Swapping residues on a nanobody against an archaeal PRC-barrel protein

The surface this nanobody covers is a patch of beta strands and adjoining loops on an archaeal PRC-barrel domain-containing protein, with isoleucine and tyrosine side chains lying among small and polar residues. All structures here are computed, and every verdict on binding comes from a prediction of the interface, with nothing measured.

Target: MLEEASELMGLQVYTSAGIYLGNVTNLVIDIDKKKVEGLFINETNPLLVEESKAVSVPFRWIQSIGDIIILRYFPKRVSSKKPAAKI

Starting nanobody: EVQLVESGGGVVQPGGSLRLSCAASGSIIGIQAMAWYRQAPGKQRELVALIASNGRSASADSVKGRFTISRVNAKDTVYLQMNSLRPEDTALYYCYMATRQGSRDDMYWGQGTLVTVSS

The two are predicted to dock like this:
Amino acid sequence: MLEEASELMGLQVYTSAGIYLGNVTNLVIDIDKKKVEGLFINETNPLLVEESKAVSVPFRWIQSIGDIIILRYFPKRVSSKKPAAKI
Amino acid sequence: EVQLVESGGGVVQPGGSLRLSCAASGSIIGIQAMAWYRQAPGKQRELVALIASNGRSASADSVKGRFTISRVNAKDTVYLQMNSLRPEDTALYYCYMATRQGSRDDMYWGQGTLVTVSS
Repeated sequence: MLEEASELMGLQVYTSAGIYLGNVTNLVIDIDKKKVEGLFINETNPLLVEESKAVSVPFRWIQSIGDIIILRYFPKRVSSKKPAAKI
Repeated sequence: EVQLVESGGGVVQPGGSLRLSCAASGSIIGIQAMAWYRQAPGKQRELVALIASNGRSASADSVKGRFTISRVNAKDTVYLQMNSLRPEDTALYYCYMATRQGSRDDMYWGQGTLVTVSS
């Protein structure tokens, strides 16, 4: 698992709608279980993530890995902070 | 209005090959990706392969090494080359297109082309 994880570094990540999210810059690893828990993307597409903030994507959200990574799920828009305002 | 029309489906023996085509027409702006999905009777629709606007792609593990998605840059056409076909590849194959214009996302589906792998 960990040896294969290096192949994920730098891959472009796309939503299931084919929208570019960002590149994998780091991995989130469970050291005790020696498993990749998630993908860390330092600079995100501002159309998907407010202010292009970094996100951590759970590994279970990956649908396919090839020349790119395709997620089975990603929120349509991720707020950098949850607004308290409600109509 | 965007329309997707698939072609190239048919009946083929195990180990055979088919090439699916999907022609897109209409006012097409902001293509993010095109893809092939498939659905066998009684099963959920599943991703087969996706090609992003930059030409990079990924395929489902079940077809990796056997199916190749490609797109001609000068045309709104996507292809699926299917080699080493197996009976479990029997399904209705759908073309898919995702577009984005500003904050508006749209997703389009074709009507499907049937692929039957049978001896």

Numbering runs sequentially along each chain, with no antibody scheme. At the start, CDR2 and nearby framework cover target Gln12, Tyr14 and the stretch from Gln63 to Ile70, while CDR1 and CDR3 meet the target's Ala17 to Ile19 loop and its Leu47. Every swap is in the nanobody, and each step is compared with the incumbent, the best design so far.

Step 1. A98V with D105T ranks better and becomes the incumbent. In CDR3, Ala98 only grazes target Ala17, whereas Val98 rests on target Gly18, and Thr105 settles against target Ile19, which Asp105 merely brushes. Binder Gln32 also gains a hydrogen bond to the backbone of target Tyr20. Added methyl groups plausibly suit this nonpolar loop, though neither swap is tested alone.

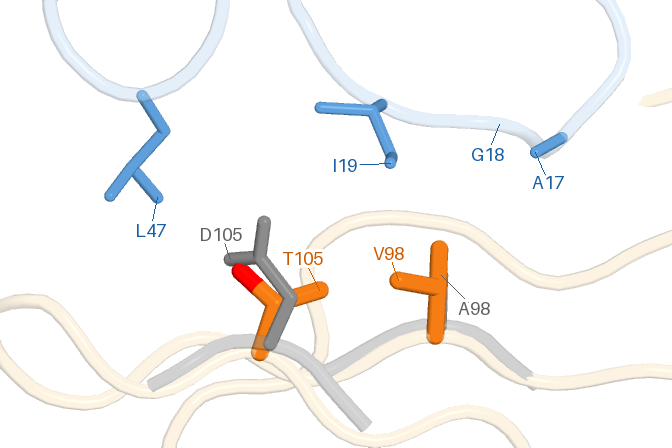
A98V and D105T near target Ala17, Gly18, Ile19 and Leu47, with old side chains gray, new ones orange and target residues blue. In every panel, a dashed line is a polar contact in that particular model; the discussion ignores those that don't recur across predictions.

Step 2. N54K ranks worse and is dropped. Asn54 in CDR2 hydrogen-bonds to target Gln12, but the lysine finds no lasting partner. A long, positively charged side chain may be a poor match for this neutral polar spot.

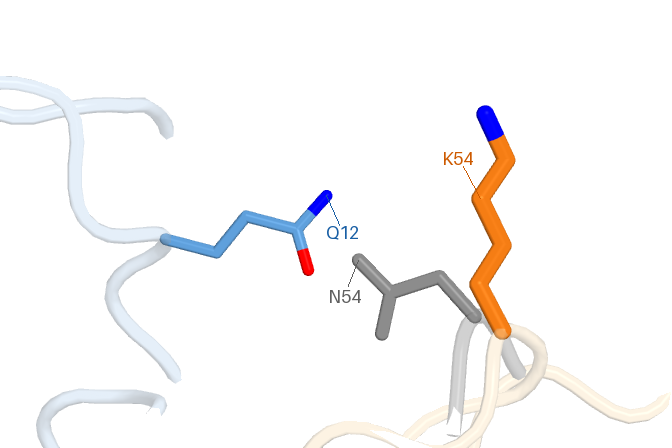
N54K beside target Gln12.

Step 3. Together, Q32F, R56H and S103V rank far worse, and the model cannot place the nanobody reliably. In the incumbent, Gln32 lies on target Ile19 and bonds to the Tyr20 backbone, Arg56 leans on target Asp67, and Ser103 skims target Leu47. Phenylalanine cannot make that side-chain bond, but any of the swaps could be responsible.

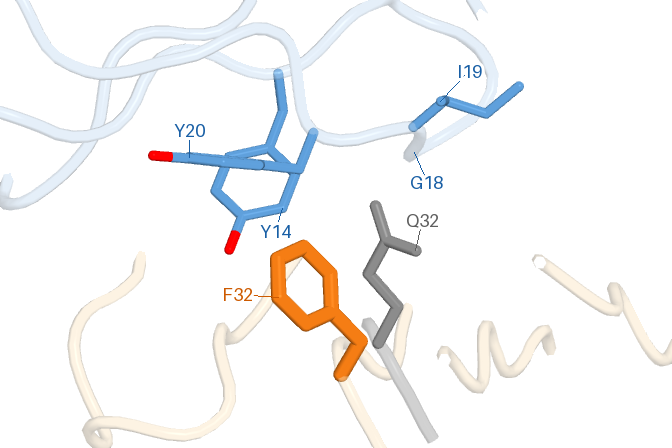
Q32F with target Tyr14, Gly18, Ile19 and Tyr20.

Step 4. Q32E ranks better and is carried forward. This CDR1 residue keeps its hydrogen bond to the backbone of target Tyr20 while giving up its packing on Ile19. Glutamate has the same reach as glutamine, and its carboxylate may be a better acceptor for a backbone NH.

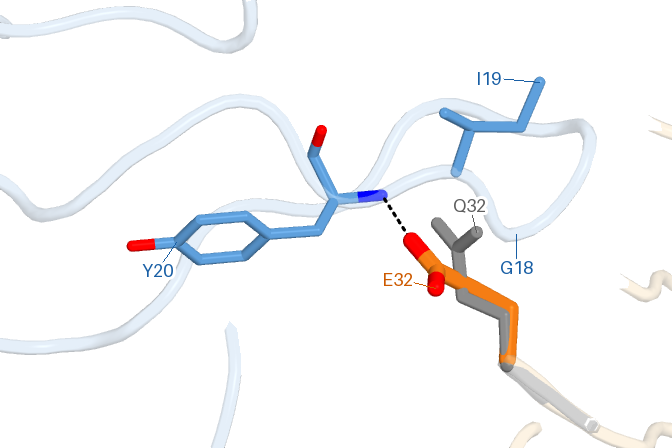
Q32E next to target Gly18, Ile19 and Tyr20.

Step 5. The combination of E32T, R56W and S59T ranks far worse, with no trustworthy docked structure. It disturbs Glu32's bond to target Tyr20, Arg56's contact with target Asp67, and Ser59, whose backbone bonds to target Ser64. Threonine may be too short at 32, or tryptophan too bulky at 56; this step cannot separate them.

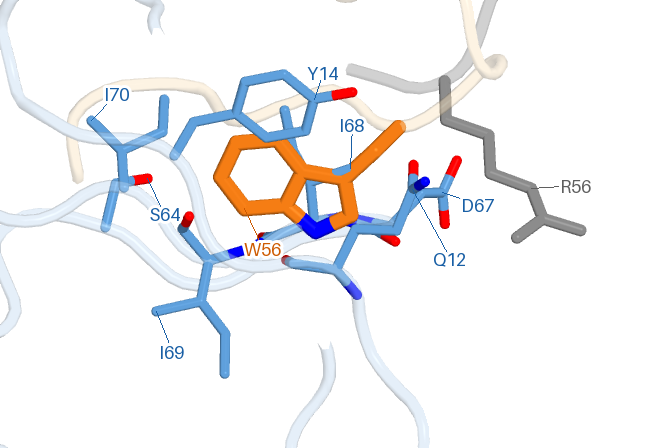
R56W, overlaid on the earlier pose, near target Tyr14, Asp67 and Ile68.

Step 6. A52Y on its own ranks far worse. Ala52 in CDR2 sits against target Tyr14, and with tyrosine there the binding position becomes uncertain. The likely reason is that a methyl group fits and a whole ring does not.

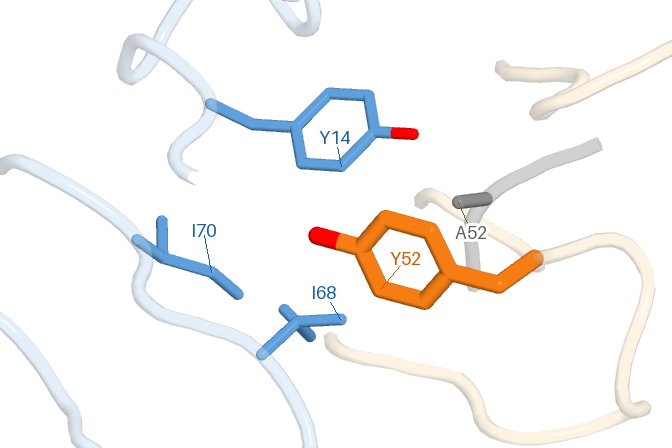
A52Y among target Tyr14, Ile68 and Ile70.

Step 7. I29S leaves the ranking about the same, so the incumbent stays. Neither residue at this CDR1 position keeps in touch with the target, which probably explains the indifference.

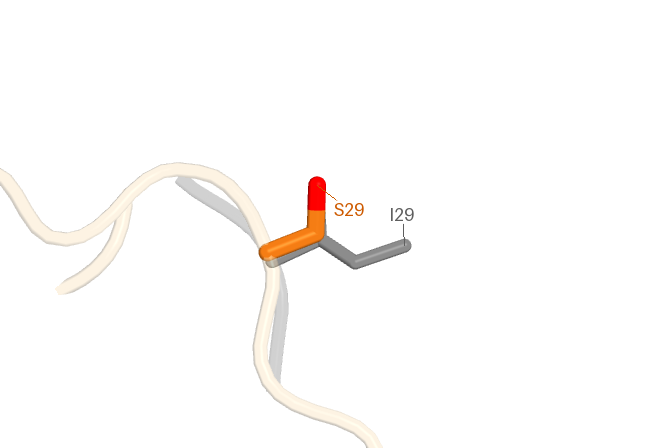
I29S, with no target residue close enough to draw.

Step 8. With S57L, A58S and V98W, the design ranks far worse and has no dependable placement. Ser57 pairs backbone to backbone with target Asp67, Ala58 lies on target Ile70, and Val98 covers target Gly18. Tryptophan could crowd the glycine loop, and serine puts a hydroxyl against a greasy side chain, but neither explanation is isolated.

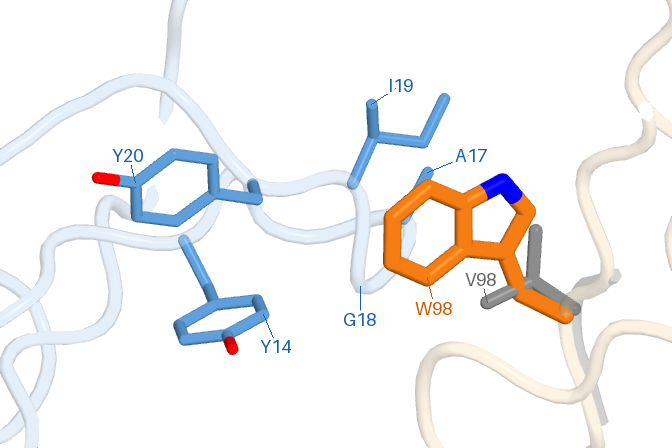
V98W, overlaid on the earlier pose, by target Ala17, Gly18 and Ile19.

Step 9. L50W, V98I and D106Y also rank far worse, leaving the complex unresolved. In the incumbent, Leu50 lightly touches target Gly18, Ile68 and Ile70, Val98 meets Gly18, and Asp106 has no stable contact. Light contact need not mean room for tryptophan, although the other swaps may share the blame.

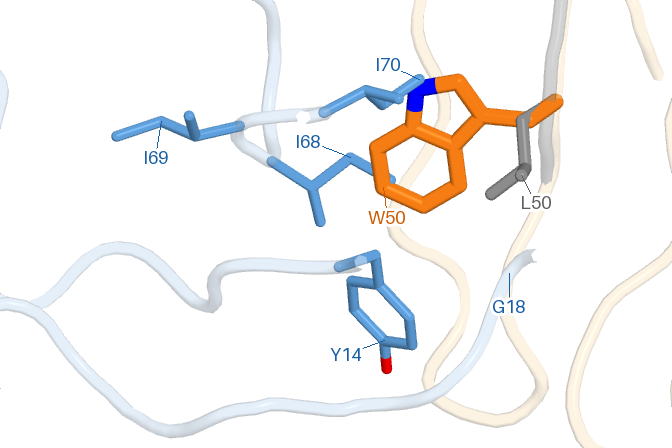
L50W, overlaid on the earlier pose, near target Gly18, Ile68 and Ile70.

Step 10. N54Q ranks about level and is not kept. Asn54's hydrogen bond to target Gln12 gives way to glancing contacts with Gln12 and Tyr14. That bond therefore looks dispensable, which suggests that the trouble in step 2 comes from lysine itself.

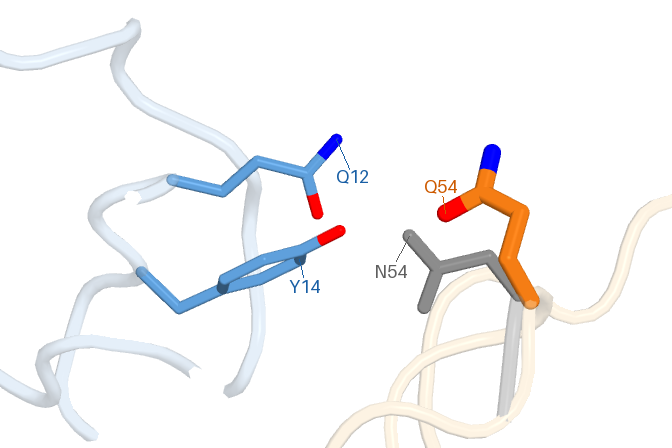
N54Q beside target Gln12 and Tyr14.

Step 11. The single swap E32L ranks far worse, and no convincing binding position emerges. Leucine is close to glutamate in size but has no side-chain acceptor for the backbone of target Tyr20. Set beside glutamine and glutamate, it suggests that this position needs a polar tip with enough reach.

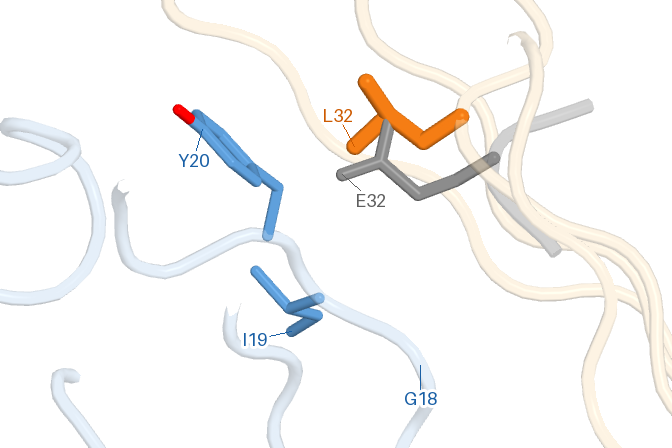
E32L next to target Gly18, Ile19 and Tyr20.

Step 12. I29S, N54Q and R100I rank better as a set, giving a new incumbent. Ser29 stays clear of the target, Gln54 hydrogen-bonds to target Tyr14 in place of Asn54's bond to Gln12, and Ile100 takes over Arg100's packing on target Leu47. Binder Arg56 adds contact with target Ile68. Isoleucine is a natural partner for leucine, and the other two swaps make little difference singly, but R100I is never tried alone and the gain may need the combination.

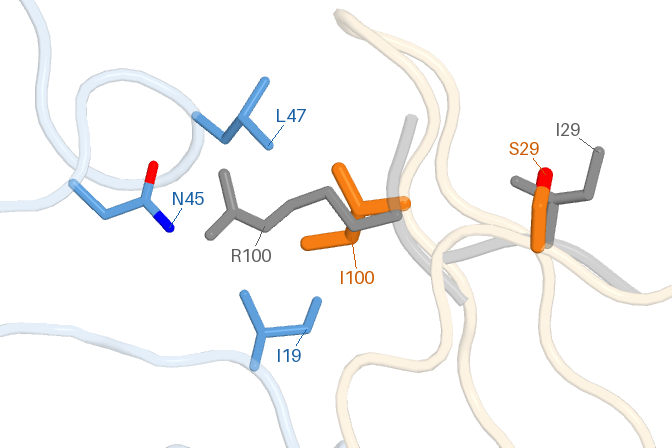
R100I and I29S, with target Ile19, Asn45 and Leu47.

Step 13. Y96Q ranks far worse, without a credible docked model. Tyr96, at the base of CDR3, both presses on target Ala17 and hydrogen-bonds to its backbone. Glutamine can form hydrogen bonds too, but presumably lacks the reach and flat face to do both jobs.

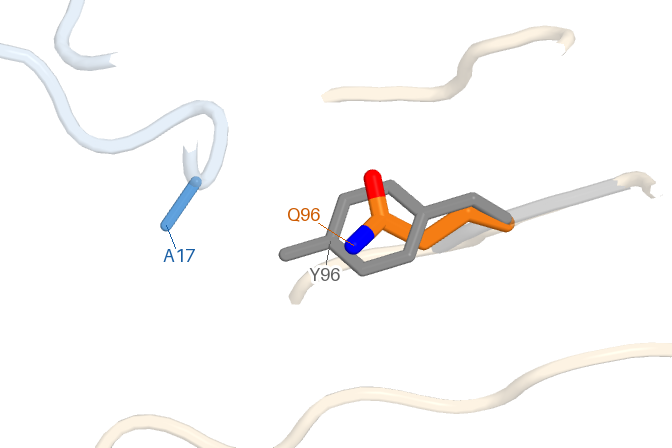
Y96Q, overlaid on the earlier pose, beside target Ala17.

Step 14. A58I alone is enough to rank far worse and make the placement unreliable. Ala58 in CDR2 nestles against target Ile68 and Ile70. Isoleucine matches their chemistry, so its branched bulk is the more likely problem.

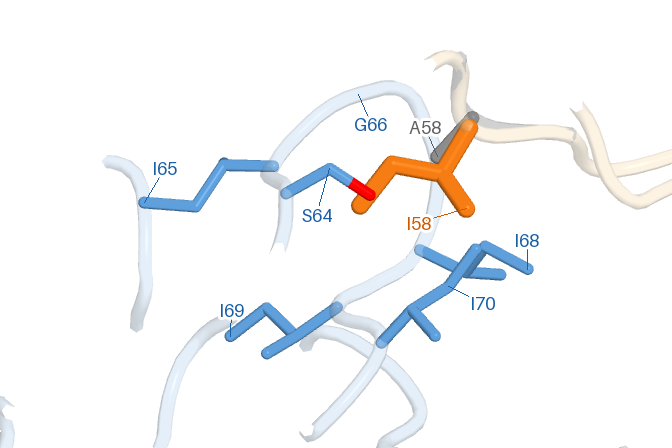
A58I, overlaid on the earlier pose, near target Ser64, Ile68 and Ile70.

Step 15. E32F, A33T and V98Y rank far worse, though the nanobody still docks. Phe32 loses the bond to target Tyr20 and holds no steady contact. Thr33 trades Ala33's packing on target Gly18 for a bond to its backbone and contact with Tyr14. Tyr98 lies on target Ile19 instead of Gly18, and binder Leu50 moves from target Ile70 to Tyr14. The loss at 32 echoes step 11, but the other shifts could matter too.

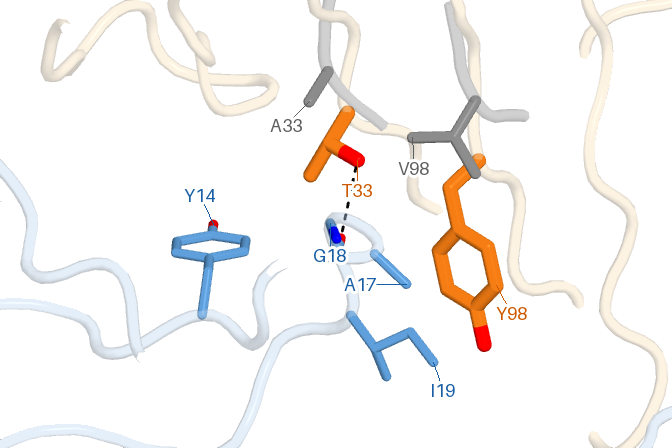
V98Y and A33T with target Tyr14, Ala17, Gly18 and Ile19.

Step 16. S57N plus S103N ranks much the same, and the incumbent holds. Asn57 retains the pairing with target Asp67, as one might expect of a bond between main chains. Asn103 sits more fully on target Leu47 than serine does, with no evident net benefit.

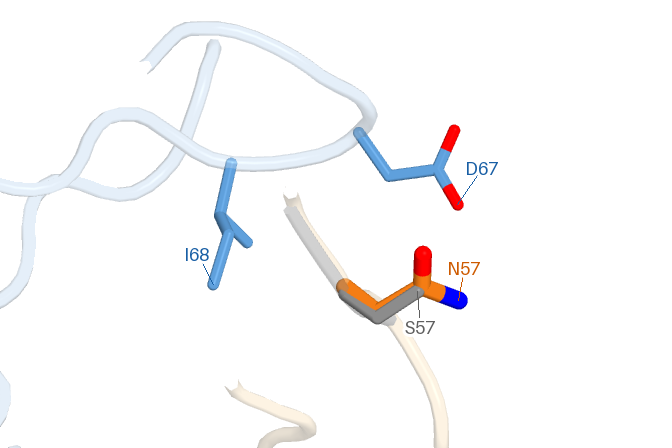
S57N beside target Asp67 and Ile68.

Step 17. The set R56K, A58Y and V98G ranks far worse and yields no reliable complex. Arg56 normally lies along target Asp67 and Ile68, Ala58 on Ile68 and Ile70, and Val98 on Gly18. Tyrosine may overfill the space at 58 while glycine empties the one at 98, but their shares are unknown.

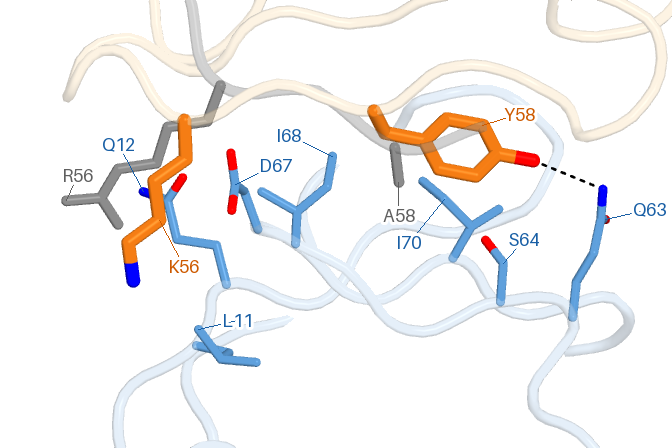
A58Y and R56K near target Ser64, Asp67, Ile68 and Ile70.

Step 18. A58T with G102Y ranks far worse. Thr58 keeps alanine's packing on target Ile68 and Ile70 and adds hydrogen bonds to target Ser64 and the Gly66 backbone. Binder Lys64 also bonds to target Ser64, while Tyr102 loses Gly102's faint touch on target Leu47. These contacts do not explain the drop; strain at 58 or a reshaped CDR3 is only a guess.

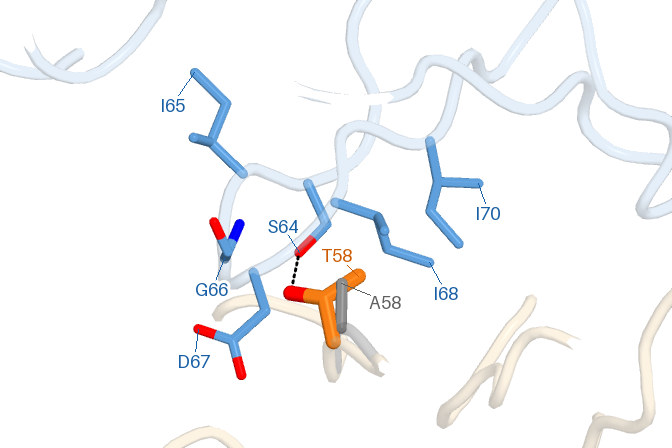
A58T with target Ser64, Gly66, Ile68 and Ile70.

The best design overall is the step 12 incumbent, carrying I29S, Q32E, N54Q, A98V, R100I and D105T. It ranks far better than the start and its interface is predicted with confidence, though real binding remains unknown.

Final nanobody: EVQLVESGGGVVQPGGSLRLSCAASGSISGIEAMAWYRQAPGKQRELVALIASQGRSASADSVKGRFTISRVNAKDTVYLQMNSLRPEDTALYYCYMVTIQGSRTDMYWGQGTLVTVSS

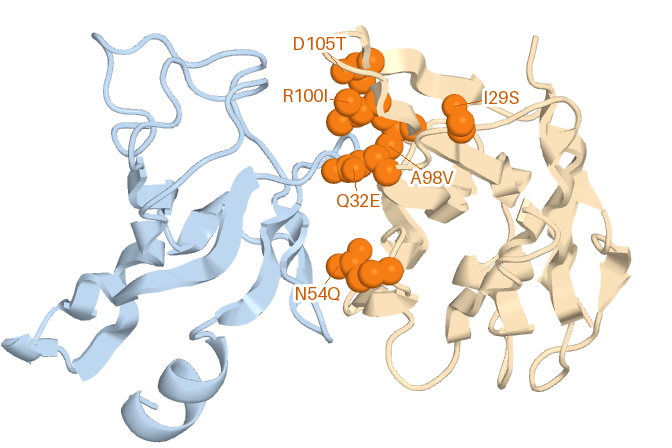
The final complex, with the target pale blue, the nanobody pale orange and the changed side chains as orange spheres.

Along the target's Ser16 to Tyr20 loop, the predictions favor side chains that reach exposed backbone. Glu32 bonds to Tyr20 and Tyr96 to Ala17, the best supported choices here, while framework Tyr37 bonds to Ser16. Modest side chains supply the packing: Ala33 and Val98 on target Gly18, Thr105 on Ile19, and Ile100 on Leu47, though the evidence for these comes from combined swaps.

Over target Tyr14, Ile68 and Ile70, the predictions favor alanine at binder positions 52 and 58, with a neutral amide at 54. Binder Leu47 and Leu50 cover target Ile70, Arg56 and the backbone of 57 meet target Asp67, and Lys64 bonds to the backbone of target Ile65. For predicted binding, avoid a hydrophobic residue at 32, lysine at 54, glutamine at 96, and extra bulk at 52 or 58.